The target was small ribosomal subunit protein eS6 from a Candidatus Diapherotrites archaeon: MNIIVSDPKTRKAHVKAVDTMPYQGMKLGQEVDLSEIGLDGYKGIITGGSDKTGTPMRVNFPGTGRKKLLIYPGVGFRDGEKGERKKRPLRGNVIANDIHQLNIKVTHAGSKSLDELLPAQPKEKKESKK

The starting design was a 77-residue minibinder: GNYNPENMWSIIRDGRPIYVANTSSEYMLEYQIDGVERMIRAVRESGDYSPAAKRRHDDLMIRRNVLHTFLGERQAQ

Backbone model:
């Protein structure tokens, strides 16, 4: 399971692996304190996620269920084009145990950078034989 | 001009970045998602369950999730 912490100021998305998905019962659009995932002083908005099958969450779909919904890609520009509507599987907006990917956009930064708090595990020492 | 239609993001996981473009167009974001979905299907159908293949699948799933988040933000505007 992954939490993806996105920072628009740096255009970096930091991946944190977790054993259990936090914020259960919360929904897309909520602001949350990131201290629960080790990012003291940080706050962010839950902006997206997907379940274990890769089905994306939708903010306007309440609950934890999955449904195929008929939606228009680019609906504002494509009036009158038959077949532009597609049934796509969507997952509801509430976080539960089936959510395997969660995206949180930083809204308030703490004192330490995300590069410091969520460092990539260095691989350089494993390559030292040549 | 000074117009920038491709905004490159880095996904930081374990020392090698995964790059995605946060394009201004919804259909270009969906085009990227479709490409990532084809790559995910290829990995799943390969029969390769090695650690490298599992990592590639996980990286693709992360990349797909980020692209869907960008698309959702465009659709909310």
């Amino acid at each position: 399971m992954n939490i993806i912490v996105s920072d628009p100021k740096t255009r970096k998305a930091h991946v944190k692996a977790v054993d259990t998905m936090p914020y259960q019962g919360m929904k897309l659009g909520q602001e949350v304190d990131l201290s629960e995932i080790g990012l003291d002083g940080y706050k962010g908005i839950i902006t997206g996620g997907s379940d274990k099958t890769g089905t994306p969450m939708r903010v306007n779909f309440p609950g934890t269920g999955r449904k195929k919904l008929l939606i228009y890609p680019g609906v504002g520009f494509r009036d009158g084009e038959k077949g532009e509507r597609k049934k796509r599987p969507l997952r509801g907006n509430v976080i539960a145990n089936d959510i395997h990917q969660l995206n949180i956009k930083v809204t308030h930064a703490g004192s330490k950078s995300l590069d410091e708090l969520l460092p990539a595990q260095p691989k350089e020492k494993k390559e030292s034989k040549k | 001009g000074n117009y920038n239609p491709e905004n490159m993001w880095s996904i930081i996981r374990d020392g090698r970045p995964i790059y995605v473009a946060n394009t201004s167009s919804e259909y270009m974001l969906e085009y990227q998602i479709d490409g990532v979905e084809r790559m995910i299907r290829a990995v799943r159908e390969s029969g390769d369950y090695s650690p490298a293949a599992k990592r590639r699948h996980d990286d693709l799933m992360i990349r797909r999730n980020v692209l869907h988040t960008f698309l959702g933000e465009r659709q909310a505007q």

The site comprised several target strands and their neighbouring loops. The binder's first strand made backbone hydrogen bonds with target Arg11, Ala13 and Val15, while its second helix lay across target Asn2, Ile4, Gln101 and Asn103 and reached the loop around Gly54. All structures and outcomes here were computed, and none was measured. Each round made substitutions in the baseline, the best design up to that point.

Round 1 combined I12R and N65D. Binder Ile12 had packed against target Lys12, His14 and Ala120 and paired its backbone with Ala13 and Val15; binder Asn65 had touched target Ile4 and Gln101. Predicted affinity after these substitutions stood below that of the baseline. The arginine formed a salt bridge with target Asp115 but sat near the positive Lys12 and lost the Val15 bond, while the aspartate hydrogen-bonded to target Ser50 and Gln101. Charge repulsion and reduced strand pairing may have outweighed the new bonds.

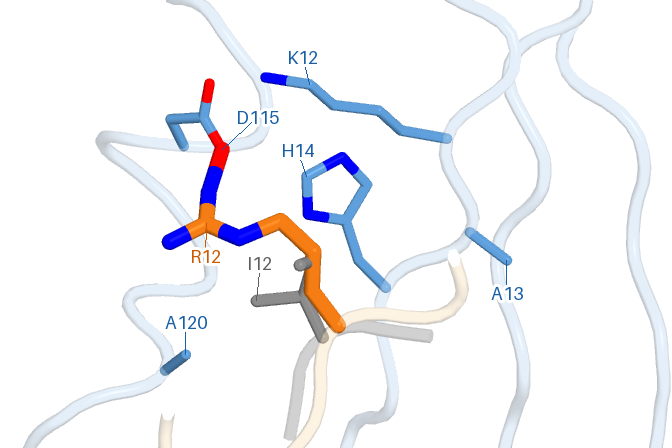
I12R with target Lys12, Ala13, His14, Asp115 and Ala120, showing the old side chain in gray, the new in orange and target residues in blue. Each close-up shows one of several predicted models, with close polar atoms joined by dashes; the discussion ignores those that don't recur across predictions.

Round 2 paired W9Y with N65T. Binder Trp9 had rested on target Ser6, Asp7, Pro8, Arg11 and Lys12, and binder Asn65 on target Ile4 and Gln101. Compared with the baseline, this binder showed a loss of predicted affinity. The tyrosine reached target Ala13 but left Asp7 and Pro8, and the threonine hydrogen-bonded to target Ser50. The smaller ring may have covered its patch less well, though neither substitution was tested alone.

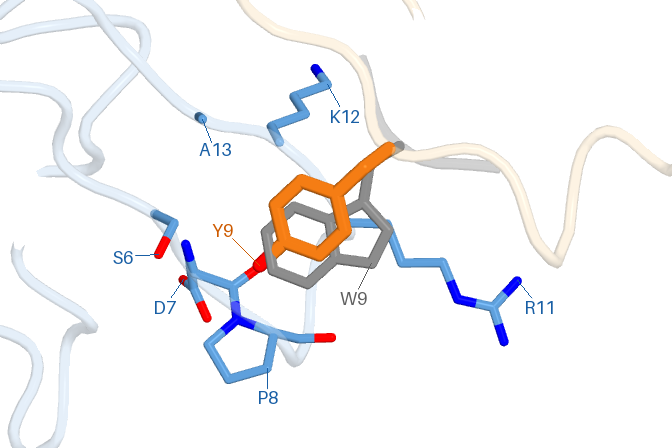
W9Y with target Ser6, Asp7, Pro8, Arg11, Lys12 and Ala13.

Round 3 made R13Y on the first strand, where binder Arg13 had leaned on target Val15. In the model, this appeared to leave the design worse at binding. Tyrosine kept that contact, binder Ile11 gained one with target Ala13, and binder Ile12 lost its packing on target Lys12. The ring may have disturbed how the neighbouring strand residues sat.

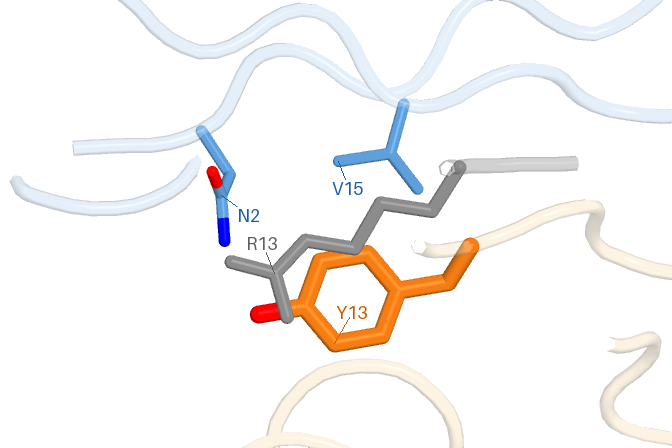
R13Y with target Asn2 and Val15.

Round 4 tried R13F at the same contact with target Val15. The prediction: a far worse binder. The model could not place this design on the target with confidence, so there were no dependable contacts to explain the drop.

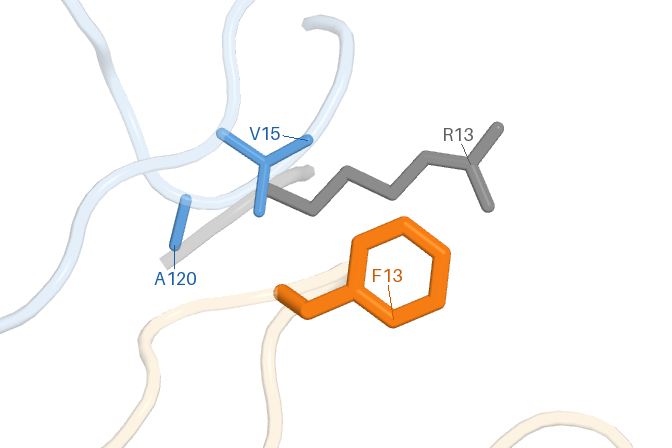
R13F with target Val15 and Ala120.

Round 5 assessed R64Q on the second helix, where binder Arg64 had packed against target Gly54 and hydrogen-bonded to its backbone. The design was predicted to perform about like the baseline and was not kept. Glutamine only grazed that glycine, and binder Val66 left target Ile4, suggesting that these contacts contributed little in this setting.

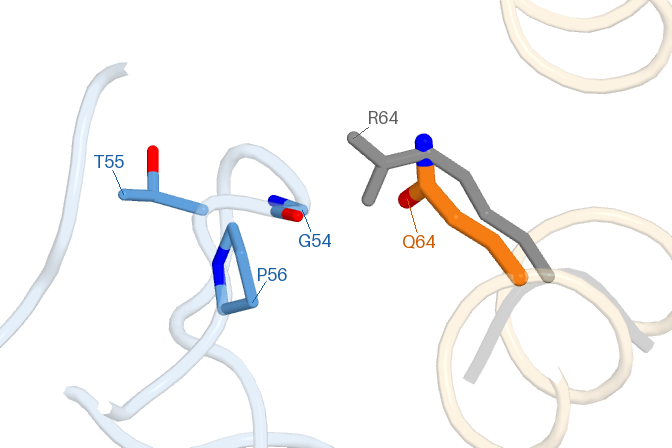
R64Q with target Gly54, Thr55 and Pro56.

Round 6 introduced M61L; binder Met61 had also rested on target Gly54. Computed affinity stood roughly level with that of the baseline, which stayed in place. Leucine only brushed target Gln101, and packing was lost between binder Asn65 and target Gln101 and between binder Val66 and target Ile4. A hydrophobic side chain of similar size seemed acceptable despite the looser fit.

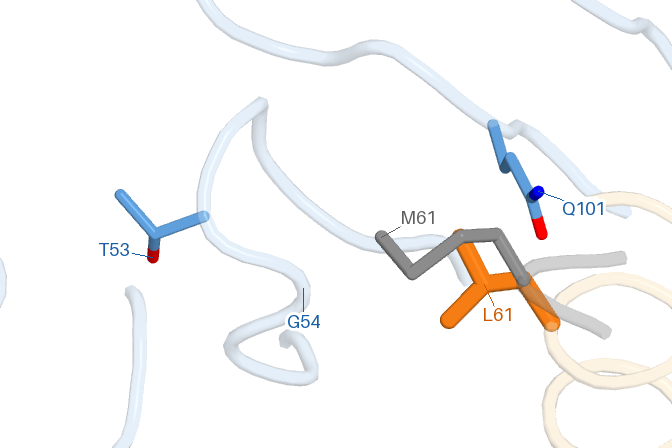
M61L with target Thr53, Gly54 and Gln101.

Round 7 combined M8F and W9D. Binder Met8 had scarcely reached target Arg11, whereas binder Trp9 had covered target Ser6, Asp7, Pro8, Arg11 and Lys12. Against the baseline, the design showed a loss of modelled affinity. Phenylalanine took over part of that patch and aspartate formed a salt bridge with target Arg11, but binder Ser10 lost its backbone bond to that arginine. As in round 2, the packing on target Asp7 and Pro8 disappeared, a plausible shared cause.

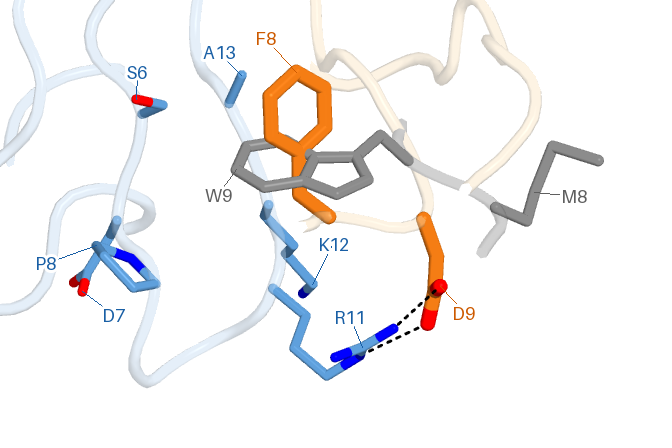
W9D and M8F with target Ser6, Asp7, Pro8, Arg11, Lys12 and Ala13.

Round 8 paired R16L with N65S. Binder Arg16, on the second strand, had made no lasting target contact, while binder Asn65 had touched target Ile4 and Gln101. In the model, the pair appeared to leave the design better at binding, and it became the baseline. Leucine likewise found no steady partner. Serine stayed against target Gln101 and hydrogen-bonded to Asn103, although binder Val66 left target Ile4. A small hydroxyl side chain may have suited these target amides, but its effect was not separated from that of R16L.

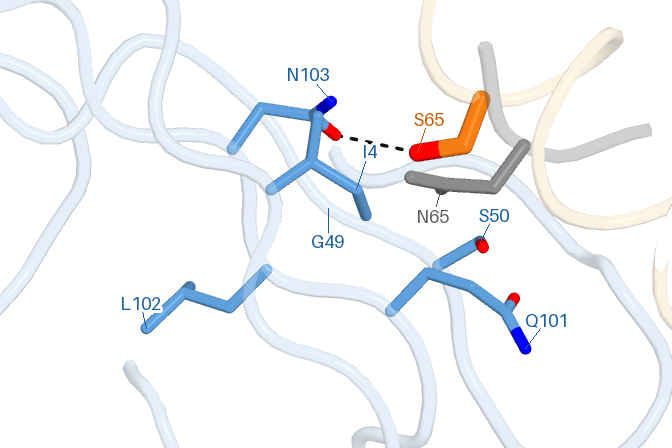
N65S with target Ile4, Gly49, Ser50, Gln101, Leu102 and Asn103.

Round 9 made E6G and R13S. In the new baseline, the backbone of binder Glu6, in a loop, had bonded to target Arg11; binder Arg13 had touched target Val15 and paired its backbone with Gln121. The computed result: essentially no change in binding, and neither substitution was kept. All these contacts survived, probably because they did not require long side chains.

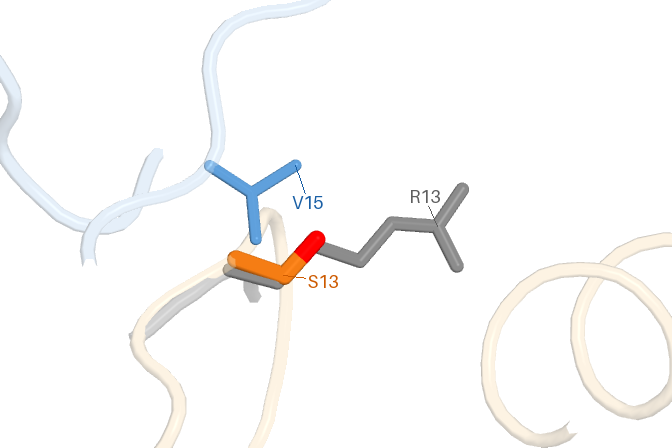
R13S with target Val15.

Round 10 assessed R13V with P51E. Binder Arg13 had contacted target Val15 and Gln121, and binder Pro51, in the second helix, had just brushed target Lys130. The design was predicted to underperform the baseline. Valine lost the bond to target Gln121 and hardly reached Val15, while glutamate found no steady partner. Branching close to the backbone may have fitted poorly at position 13, though removing the proline could also have mattered.

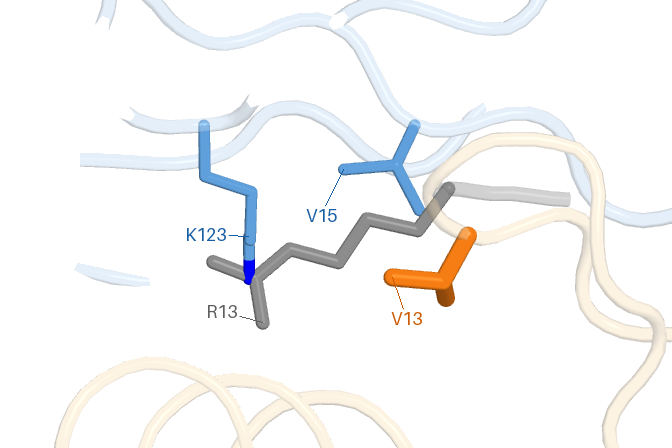
R13V with target Val15 and Lys123.

Round 11 combined D14E and E73D. Binder Asp14, in a loop, had packed against target Gln121, and binder Glu73, on the second helix, had formed a salt bridge with target Lys105. Expected affinity stood about level with that of the baseline, which was retained. The shorter acid preserved the bridge, but position 14 lost its contact, as did binder Ile62 with target Asn2 and binder Thr69 with target Thr47 and Asn103. Charge perhaps mattered more than reach at position 73.

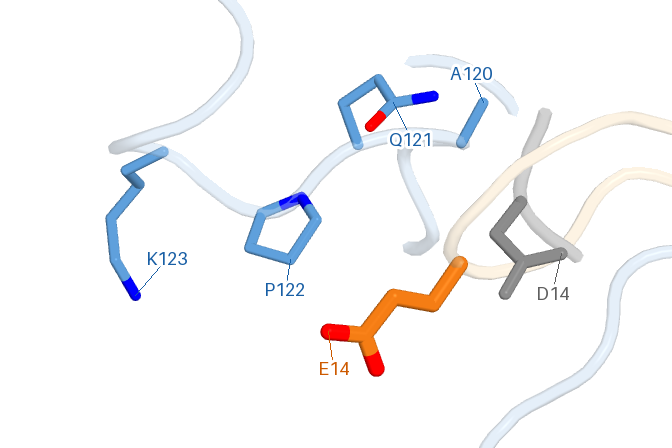
D14E with target Ala120, Gln121, Pro122 and Lys123.

Round 12 introduced D58E on the second helix, where binder Asp58 had hydrogen-bonded to target Asn2. Compared with the baseline, this binder showed a gain in predicted affinity, and the substitution was carried forward. Glutamate kept the bond, and binder Met61 gained packing on target Thr53. The extra methylene may have let the acid reach its partner while the helix settled more comfortably against the target loop.

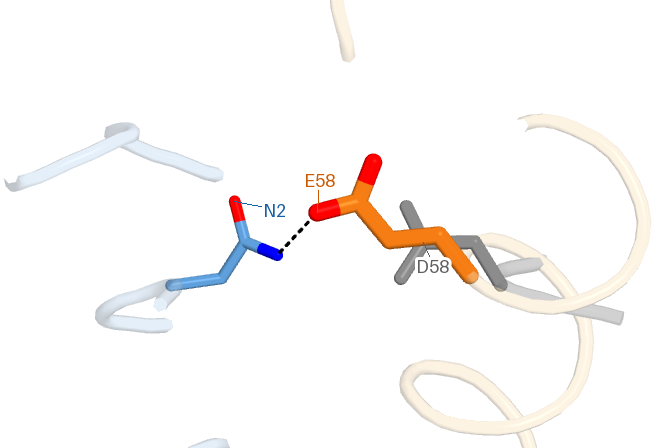
D58E with target Asn2.

Round 13 paired N22D, on the second strand, with G72A, on the second helix. Neither binder residue had touched the target consistently. In the model, the pair appeared to leave the design far better at binding, and it became the baseline. The new residues also lacked steady contacts, but hydrogen bonds appeared from the backbone of binder Pro5 to target Arg11 and from binder Ser65 to target Ser50, and binder Val66 returned to target Ile4. Alanine may have steadied the helix, and aspartate may have complemented the target's positive charges; direct contacts explained neither contribution.

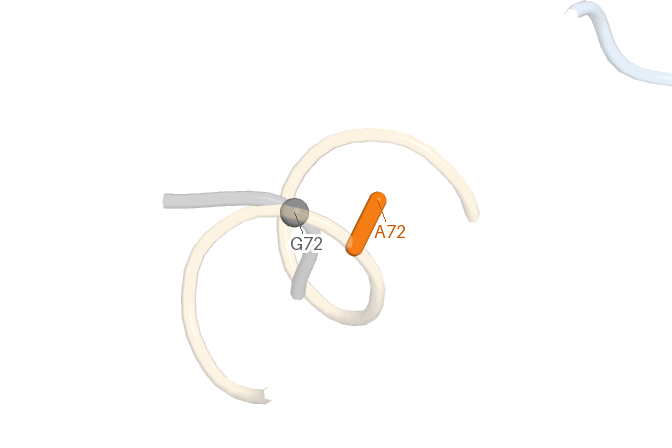
G72A, with no target residue near enough to be drawn.

Round 14 made S10E and S65N. Binder Ser10 had paired its backbone with target Arg11 and Ala13, and binder Ser65 had bonded to target Ser50 and Asn103 while touching Gln101. The prediction: a far worse binder. Glutamate preserved the strand pairing. Asparagine reached target Ile4 and kept the Asn103 bond but lost the one to Ser50, and binder Pro5 and Ile62 lost their respective contacts with target Arg11 and Asn2. This fitted a preference for serine at position 65, although S10E could have shared the cost.

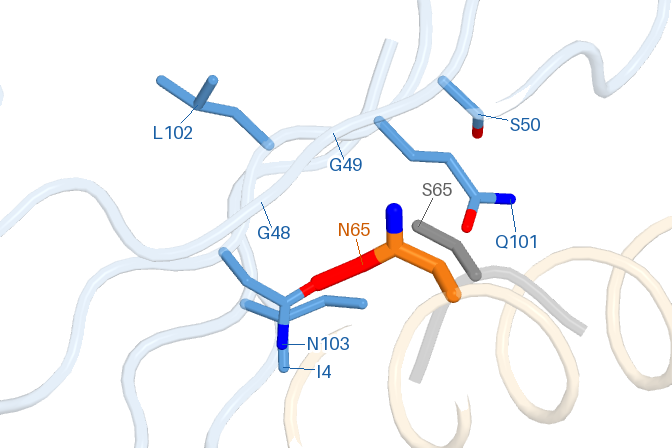
S65N with target Ile4, Gly48, Gly49, Ser50, Gln101, Leu102 and Asn103.

Round 15 assessed M61W, where binder Met61 had lain against target Thr53 and Gly54. The design was predicted to underperform the baseline by a wide margin. Tryptophan extended the packing to target Lys52, and binder Asp22 gained a salt bridge with target Arg11, but hydrogen bonds from binder Arg64 to target Gly54 and binder Pro5 to target Arg11 vanished. Since leucine had been tolerated earlier, the likely problem was bulk against the target loop.

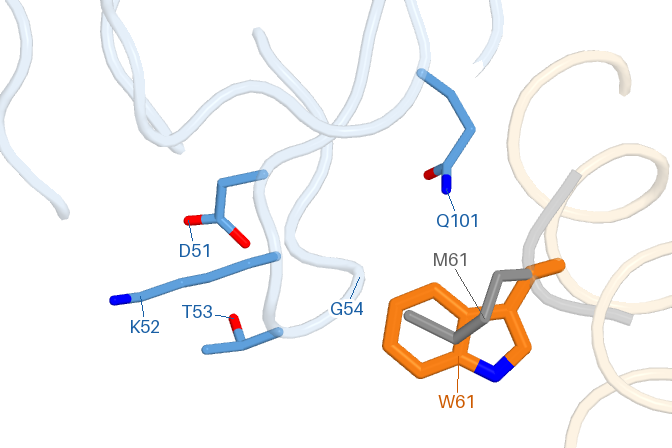
M61W with target Asp51, Lys52, Thr53, Gly54 and Gln101.

Round 16 combined R44M and E58Q. Binder Arg44, on the first helix, had hydrogen-bonded to the backbone of target Thr53, and binder Glu58 to target Asn2. Modelled affinity stood far below that of the baseline. Neither replacement held a steady contact, the binder shifted on the target, and binder Arg64 and Ser65 lost their respective bonds to target Gly54 and Ser50. One or both of the replaced residues had probably helped hold the helices in position.

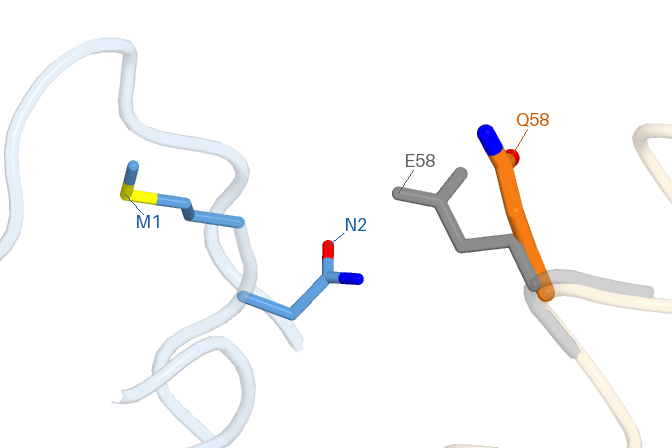
E58Q with target Met1 and Asn2.

Round 17 paired I12F with E58Y. Binder Ile12 had packed against target Lys12 and His14 and bonded to the backbone of Ala13 and Val15, while binder Glu58 had engaged target Asn2. Relative to the baseline, the design showed a large loss of predicted affinity. No reliable arrangement of the complex emerged, so crowding by the aromatic rings remained only a guess.

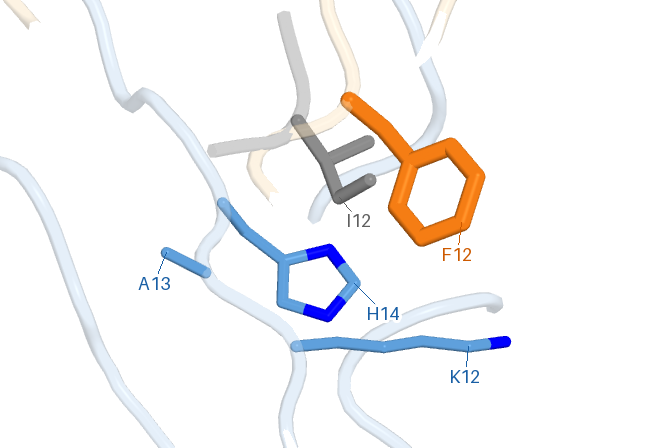
I12F with target Lys12, Ala13 and His14.

Round 18 made R13Y and R64F. Binder Arg13 had touched target Val15, and binder Arg64 had bonded to the backbone of target Gly54. In the model, the pair appeared to leave the design no better or worse at binding, and it was not kept. Each ring packed against its predecessor's partner, and a backbone bond to target Arg11 passed from binder Pro5 to Glu6. R13Y alone had lowered predicted affinity in round 3, so either the changed baseline or R64F may have compensated.

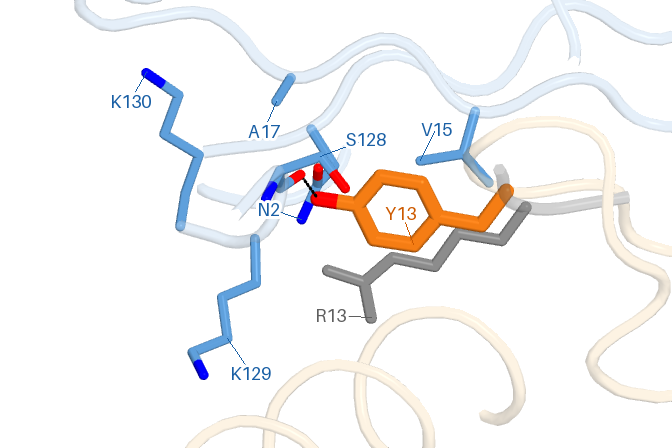
R13Y with target Asn2, Val15, Ala17, Ser128, Lys129 and Lys130.

Round 19 combined D14Q and V66L. Binder Asp14 had only grazed target Ala120, and binder Val66 had packed against target Ile4. The computed result: a far worse binder. Glutamine had no steady partner, leucine traded target Ile4 for glancing contacts with Ser6, Ala13 and Asn103, and binder Pro5 lost its bond to target Arg11. Because the Ile4 contact had been lost without penalty before, a poor fit of the longer leucine seemed a likelier cause, though D14Q also removed a charge.

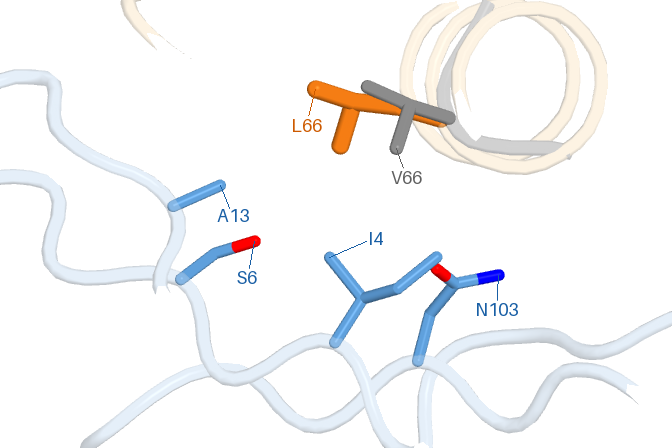
V66L with target Ile4, Ser6, Ala13 and Asn103.

The best design was the baseline set in round 13. It carried R16L, N22D, D58E, N65S and G72A, had a confidently modelled interface, and was predicted to bind far better than the start: GNYNPENMWSIIRDGLPIYVADTSSEYMLEYQIDGVERMIRAVRESGDYSPAAKRRHEDLMIRRSVLHTFLAERQAQ

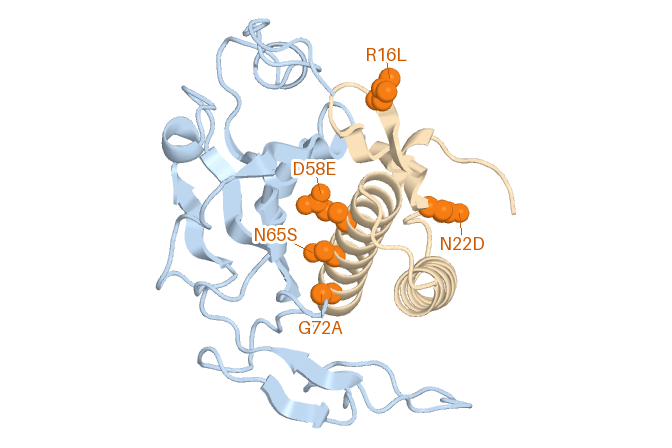
The whole final complex, with the target in pale blue, the binder in pale orange and side chains that differ from the start as orange spheres.

The predictions favored a binder that paired one strand with target Arg11, Ala13 and Val15 and laid a helix across the adjoining surface. On that strand, binder Ser10 and Ile12 supplied the backbone bonds. The preferred side chains were a broad tryptophan ring at position 9, reaching target Asp7 and Pro8, and isoleucine at 12, although replacements at both were tested only alongside other substitutions.

On the binder's second helix, the predictions favored glutamate at 58 for target Asn2, the only gain traced to a single substitution. They also favored a medium-sized hydrophobic residue at 61, Ile62 and a compact Val66 over target Ile4, and serine at 65 for target Ser50 and Asn103. Binder Arg44, His68, Thr69 and an acid at 73 extended the interface, while position 64 tolerated quite different side chains. Binder Asp22 and Ala72 were favored as a pair despite making no steady target contact.

The predictions argued against tryptophan at binder position 61 and phenylalanine at 13, with tyrosine at 13 depending on context. With less certainty, because the substitutions came in pairs, they also argued against replacing binder Trp9, placing positive charge or a ring at 12, enlarging the side chains at 65 or 66, and removing the charged hydrogen-bonding groups at 44 and 58.